The target is antibiotic biosynthesis monooxygenase from Pseudomonadota.

Target sequence: MSDQIEVVAVLQAKPGHEAALEAAAKACIAPTRAENGCISYVLHVDTNKAGKLVFIESWTDKPALDAHMQTAHFKTLAGQLEELVDGGASAVTIDVLKKIA

Starting nanobody, numbered sequentially along the chain: QVQLVESGGGLVQAGASLRLSCAASGSISSVIILEGGWYRQAPGKQRELVAAISAITGDKNYADSVKGRFTISRDRAKNMVYLQMNSLKPEDTAVYYCNFKYIYRGETEESWGQGTQVTVSS

Structure prediction before any mutation:
Amino acid sequence: MSDQIEVVAVLQAKPGHEAALEAAAKACIAPTRAENGCISYVLHVDTNKAGKLVFIESWTDKPALDAHMQTAHFKTLAGQLEELVDGGASAVTIDVLKKIA
Amino acid sequence: QVQLVESGGGLVQAGASLRLSCAASGSISSVIILEGGWYRQAPGKQRELVAAISAITGDKNYADSVKGRFTISRDRAKNMVYLQMNSLKPEDTAVYYCNFKYIYRGETEESWGQGTQVTVSS
């Protein structure tokens, strides 16, 4: 039995902010991968929707994800989202998932 | 900043039910909400957690004194947090405060409502 969780986070760039959002998201990758409890942390682009970025992540448990959201590198990215994300920071979706098959 | 407004308090008889609502407004598009919760404070006592719900995981946490009687829920689209309070007891009499914890401009912050009175008569 595993406490491991998967996370899908979706960010849609404002028109004209696609490159800036991608750069901001990329800057979060290396420090996140260095965190205790980060199993994987991978940034993707949607092949059918311009400016849609998707983080697909694995964490050892929910406390590891909670700790991640308190890090300086996460907060730096979060602070950029109002200007970069269509709909503002609140439009970012975060789904926390448990593998069942 | 995020502004919180509670509603749904009142005077009820023991055994009755109430539903508290908390509406978030203000800089709501600029925040990542981490948690919504309800706290209460009776006269002369410290403010205590009643129930909390993670906006990220959906996990719920309840004070032992309300487990099985109170249910917290969240409407993400409306930025609402609710507290369904069943089987009310005189010991539940308090001012109930809504609390949101969130990230705003890269910092962890929290906001409190002004409170709504719940009075349960025997």

Every structure and binding outcome described here comes from computational prediction rather than measurement.

## Mutant 1: position 106

The predicted affinity conferred by G to A at position 106, in the binder's CDR3, exceeds that of the starting design. G106 only grazes the target's K75 and G79, whereas A106 rests against K75. The added methyl group probably fills a little space beside this helical lysine. A106 is carried forward.

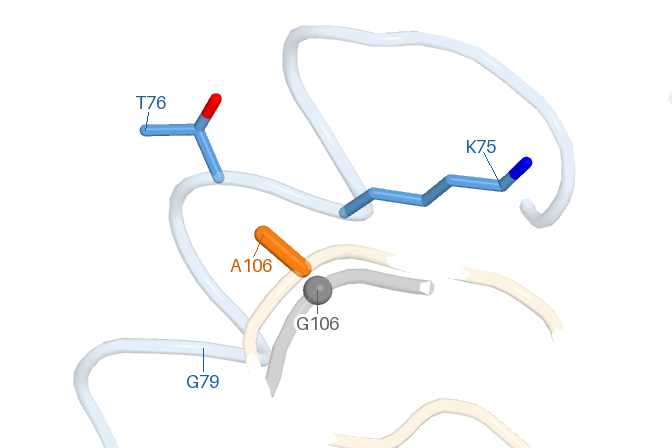
G to A at position 106 near target K75, T76 and G79, with the old residue gray, the new one orange and the target's residues blue. These views use one predicted model apiece and draw its polar contacts as dashes; the text follows the consensus of the predictions, so the two can differ.

## Mutant 2: position 34

In a word, the prediction for L to I at position 34, in CDR1, is neutral. Both isomers lightly brush target M69 and Q70. New contacts in CDR2, including a hydrogen bond from binder S54 to target D66, bring no net benefit. L34 stays.

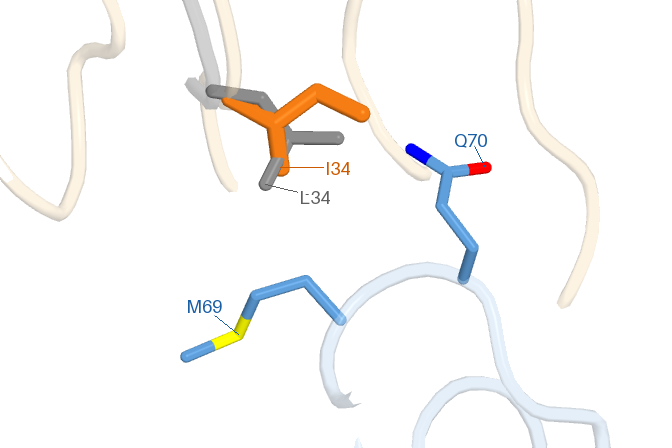
L to I at position 34, with target M69 and Q70.

## Mutant 3: position 106

Introduce A to P at position 106 and what you get is a steep decline in predicted binding. A106 lies against target K75, but the proline mutant cannot be placed reliably on the target. Proline restricts the backbone and lacks an amide hydrogen, so it may distort CDR3. A106 stays.

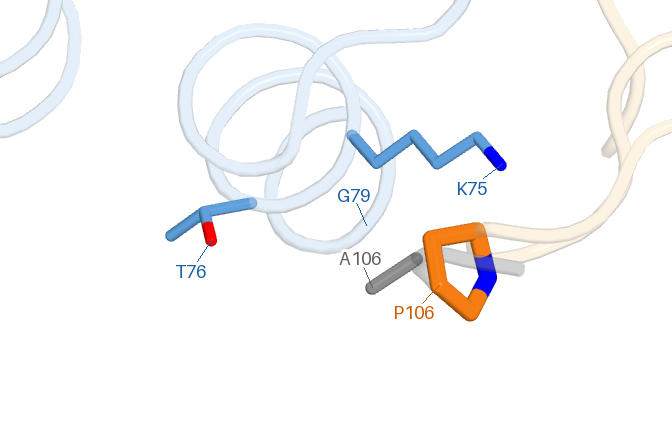
A to P at position 106, with target K75, T76 and G79.

## Mutant 4: position 56

Modeling suggests that, upon I to L at position 56 in CDR2, the binder loses affinity. Both side chains lie against target M69 and I94, so the contacts do not explain the loss. Isoleucine's branch next to the backbone may suit this hydrophobic spot better. I56 stays.

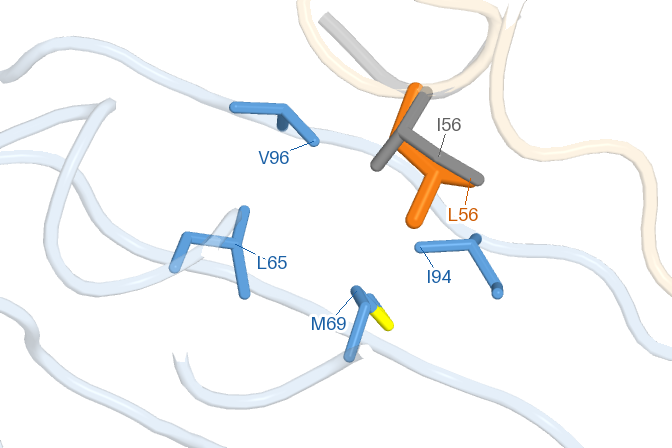
I to L at position 56, with target L65, M69, I94 and V96.

## Mutant 5: position 108

What T to Q at position 108 produces is weaker predicted binding. T108, in CDR3, hydrogen-bonds to target Q70 and K75, while the longer glutamine keeps only the bond to Q70. Binder D59 also comes close to the like-charged target D66. Either change could contribute, and T108 stays.

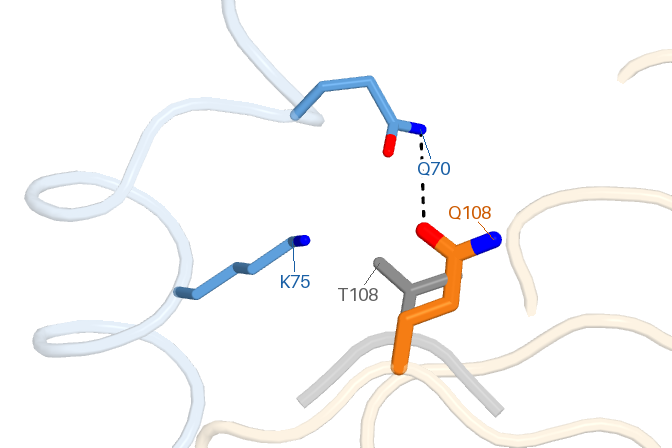
T to Q at position 108, with target Q70 and K75.

## Mutant 6: position 54

The mutant with S to K at position 54, in CDR2, is predicted to perform better than the best design so far. S54 has no consistent partner, whereas K54 lies along target D66, and binder T57 gains a backbone hydrogen bond to target K62. A positive side chain plausibly suits the acidic D66, although no salt bridge is modeled.

The gain comes even though binder I32 leaves target A78, binder T108 loses its bond to target Q70, and binder D59 approaches D66. K54 is carried forward with A106.

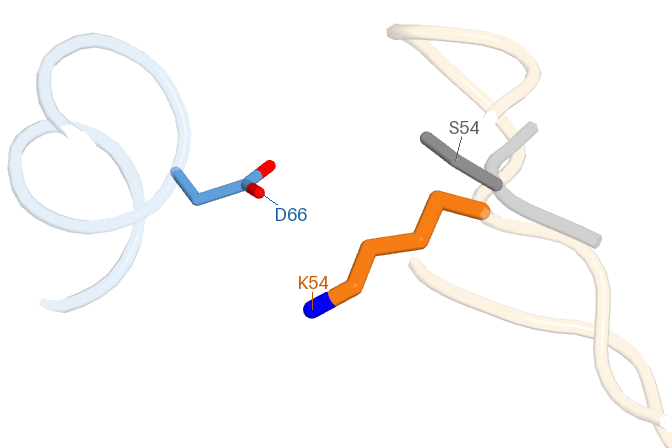
S to K at position 54, with target D66.

## Mutant 7: position 31

The expected affinity with V to S at position 31, in CDR1, about equals that of the best design so far. Either residue only skims target A89 and S90, which may be why polarity matters little here. Binder S30 settles against target E82, while binder T57 loses its backbone bond to target K62. V31 stays.

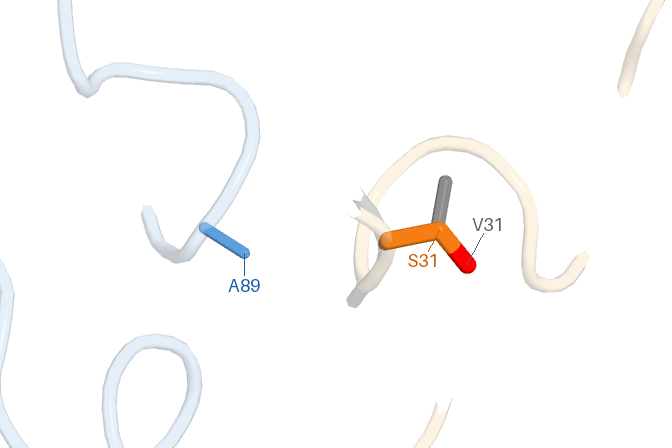
V to S at position 31, with target A89.

## Mutant 8: position 29

The computed verdict on S to Y at position 29, in CDR1, is neutral. Both residues form backbone-to-backbone hydrogen bonds with target A89 and S90, and such bonds need no particular side chain. The tyrosine and binder S30 both gain contact with target E82, without evident benefit. S29 stays.

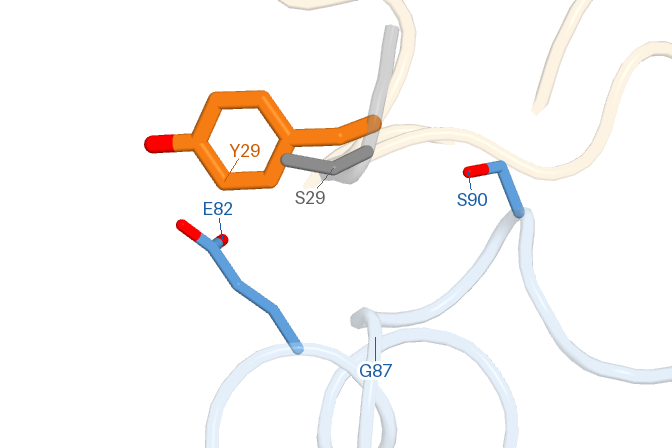
S to Y at position 29, with target E82, G87 and S90.

## Mutant 9: position 105

Introduce R to G at position 105, in CDR3, and you get no real shift in predicted binding. Arginine and glycine alike make only glancing contact with target G79, so the long charged side chain seems to contribute little. R105 stays.

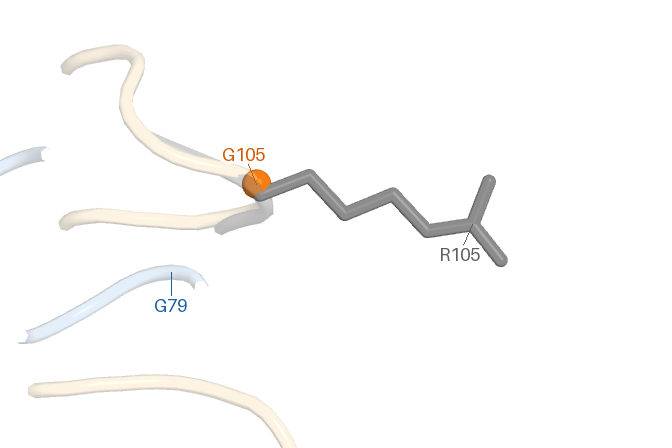
R to G at position 105, with target G79.

## Mutant 10: position 34

Modeling suggests that, upon L to G at position 34, the binder loses much of its affinity. L34 only brushes target Q70, yet the glycine mutant has no dependable placement on the target. So slight a contact cannot explain this. Since isoleucine is tolerated, a bulky hydrophobic residue may be needed to support the binder's own loops. L34 stays.

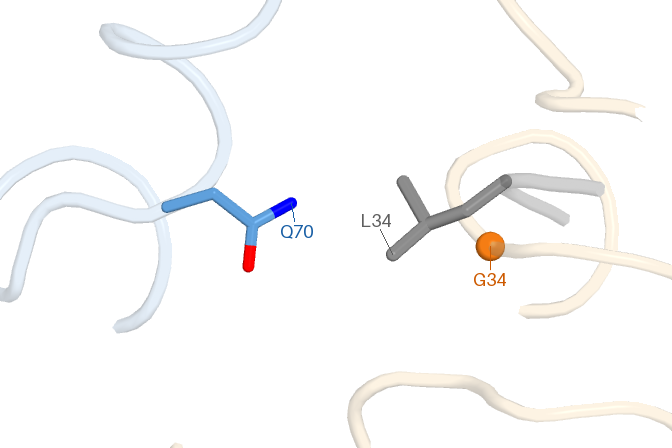
L to G at position 34, with target Q70.

## Mutant 11: position 30

What S to N at position 30, in CDR1, produces is essentially unaltered binding in the prediction. Asparagine keeps serine's hydrogen bond to target E82 and also leans against that residue, while binder R105 gains a salt bridge to it. Extra contacts with E82 again seem to add little. S30 stays.

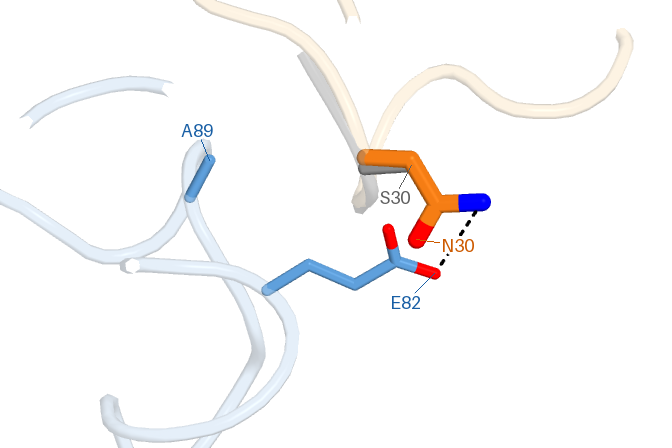
S to N at position 30, with target E82 and A89.

## Mutant 12: position 32

The mutant with I to W at position 32, in CDR1, is predicted to perform far better than the best design so far. I32 rests against target A89, whereas W32 nestles among M69, F74, A78, L81, V92 and I94. These helix and strand residues form a hydrophobic pocket, and burying the large indole ring there is the likely source of the gain.

Elsewhere, binder T57 gains a hydrogen bond and close contact with target D66, and binder S30 settles against target E82. Binder S29 loses its backbone bond to target S90, and binder D59 its salt bridge to target K62. W32 is carried forward with K54 and A106.

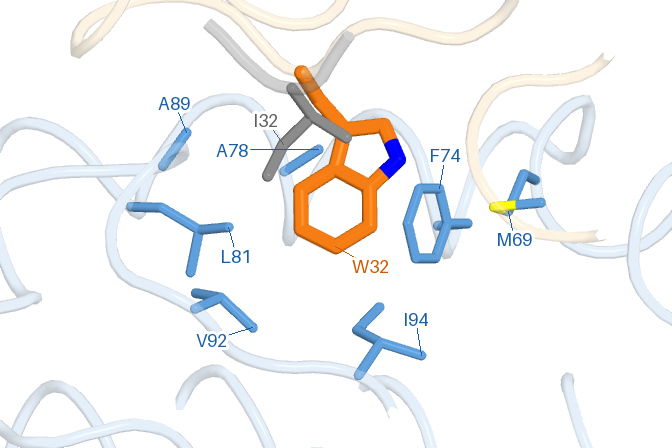
I to W at position 32, with target M69, F74, A78, L81, A89, V92 and I94.

## Mutant 13: position 108

The predicted affinity conferred by T to R at position 108 trails that of the best design so far by a wide margin. T108 hydrogen-bonds to target K75, while arginine instead bonds to and lies against Q70. Like glutamine, it gives up K75, which suggests that this is the more valuable partner. Its positive charge may also be unwelcome near the lysine. T108 stays.

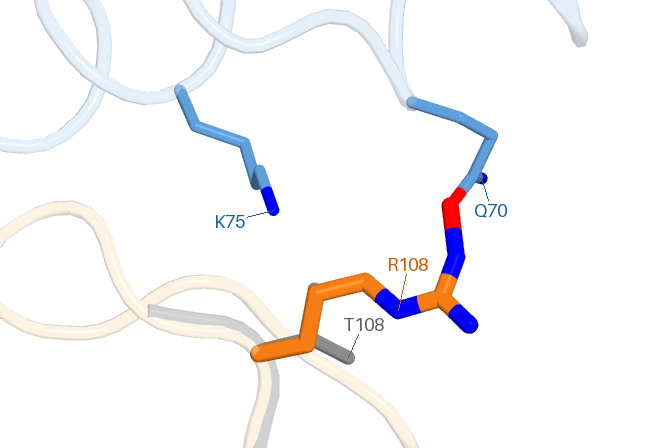
T to R at position 108, with target Q70 and K75.

## Mutant 14: position 54

In a word, the prediction for K to D at position 54 is worse. K54 lies along target D66, whereas aspartate forms a salt bridge with target K62 but brings negative charge close to D66. Binder T57 loses its backbone bond to K62 and its contact with target L65, and binder L34 replaces W32 against target M69. Lysine is favored over both serine and aspartate, consistent with D66 setting the charge preference. K54 stays.

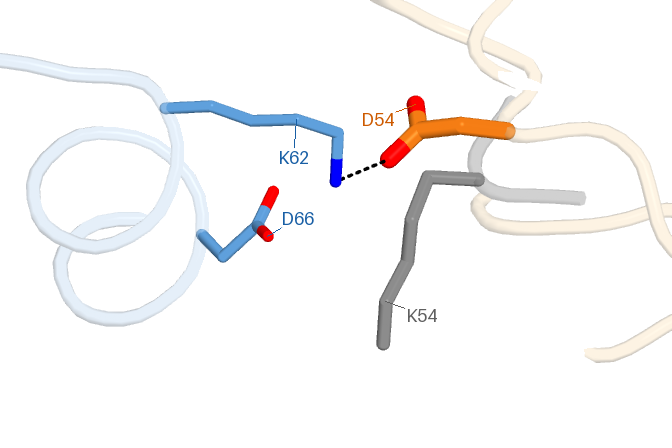
K to D at position 54, with target K62 and D66.

## Mutant 15: position 56

Introduce I to V at position 56 and predicted binding hardly shifts. Valine keeps the contacts with target M69 and I94. It shares isoleucine's branch next to the backbone, which leucine lacks, so shape may matter more here than size. I56 stays.

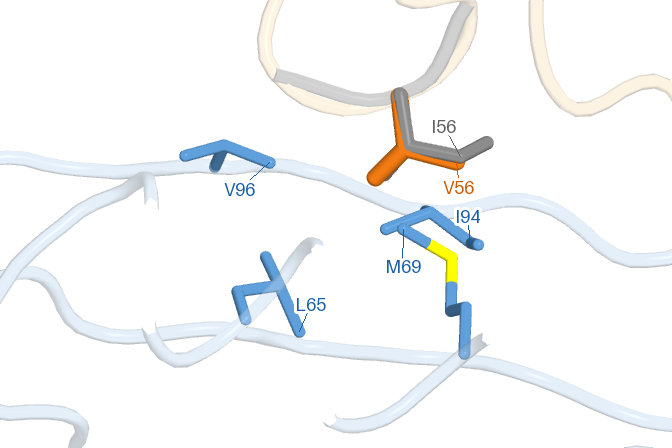
I to V at position 56, with target L65, M69, I94 and V96.

## Mutant 16: position 30

Modeling suggests that, upon S to K at position 30, the binder retains about the same affinity. Lysine stays against target E82 and trades serine's hydrogen bond for a salt bridge. Competition from water may explain why the charge pair offers no advantage. S30 stays.

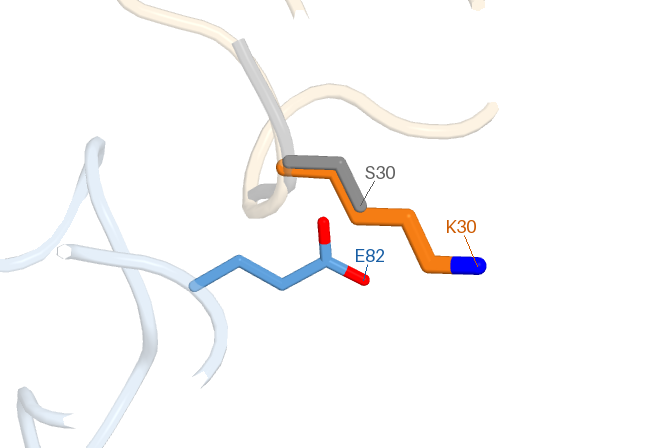
S to K at position 30, with target E82.

## Mutant 17: position 103

What I to R at position 103, in CDR3, produces is much weaker predicted binding. I103 fits against target F74, K75 and A78, while the arginine mutant finds no reliable binding position. A long cationic side chain probably suits neither this largely nonpolar patch nor the neighboring lysine. I103 stays.

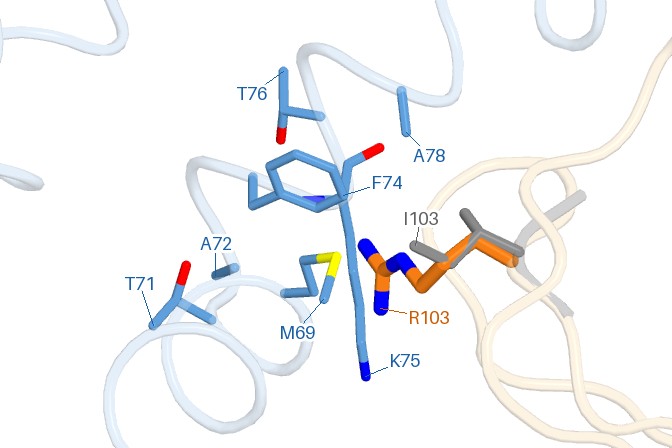
I to R at position 103, with the mutant laid onto the earlier design's pose beside target M69, T71, A72, F74, K75, T76 and A78.

## Mutant 18: position 105

The mutant with R to K at position 105 is predicted to perform on par with the best design so far. Lysine, like arginine and glycine, only grazes target G79, which again points to a peripheral position. R105 stays.

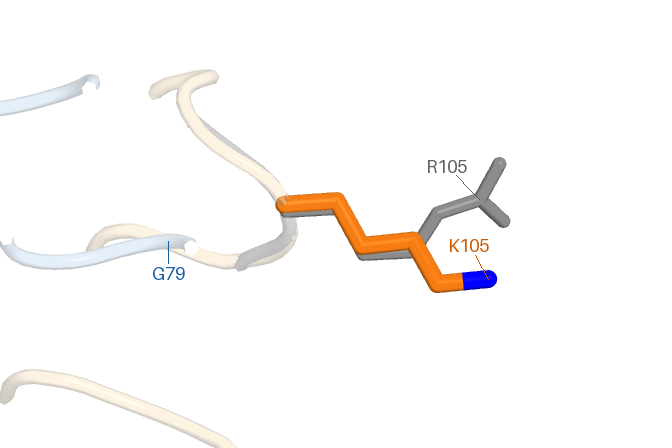
R to K at position 105, with target G79.

## What this target wants from a binder

The best design overall is mutant 12, which combines W32, K54 and A106. It is predicted to bind far better than the starting nanobody, with a confidently modeled interface.

Final sequence: QVQLVESGGGLVQAGASLRLSCAASGSISSVWILEGGWYRQAPGKQRELVAAIKAITGDKNYADSVKGRFTISRDRAKNMVYLQMNSLKPEDTAVYYCNFKYIYRAETEESWGQGTQVTVSS

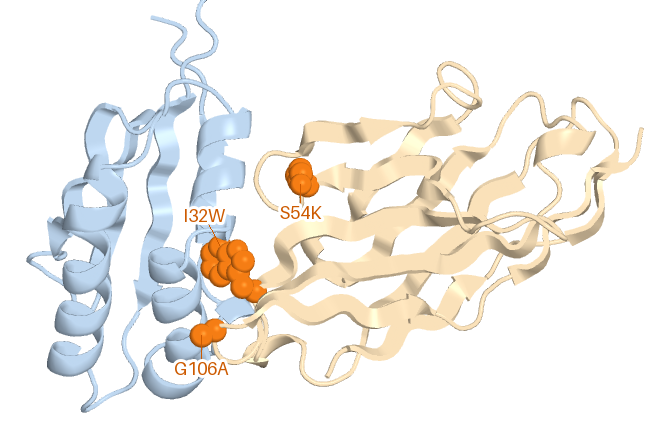
The whole final complex, with the target pale blue, the binder pale orange and the side chains that differ from the start as orange spheres.

The predictions favor a hydrophobic center. Binder W32 fills the pocket lined by target M69, F74, A78, L81, V92 and I94. Beside it, binder position 103 does well with isoleucine against target F74, K75 and A78, and position 56 with isoleucine or valine against target M69 and I94. Position 34 appears to need a bulky hydrophobic residue despite its light contact.

Around that center, the predictions favor lysine at binder position 54 beside target D66, with alanine at 106 and a hydrogen-bonding threonine at 108, both facing target K75. Binder T57 and D59 also meet target K62, and framework R76 hydrogen-bonds to the backbone of target V92, but their importance is untested. Binder positions 29, 30, 31 and 105 tolerate the substitutions tried, and extra contacts with target E82 bring no predicted gain.

The predictions most strongly disfavor glycine at binder position 34, proline at 106 and arginine at 103 or 108. They also count against aspartate at 54, leucine at 56 and glutamine at 108.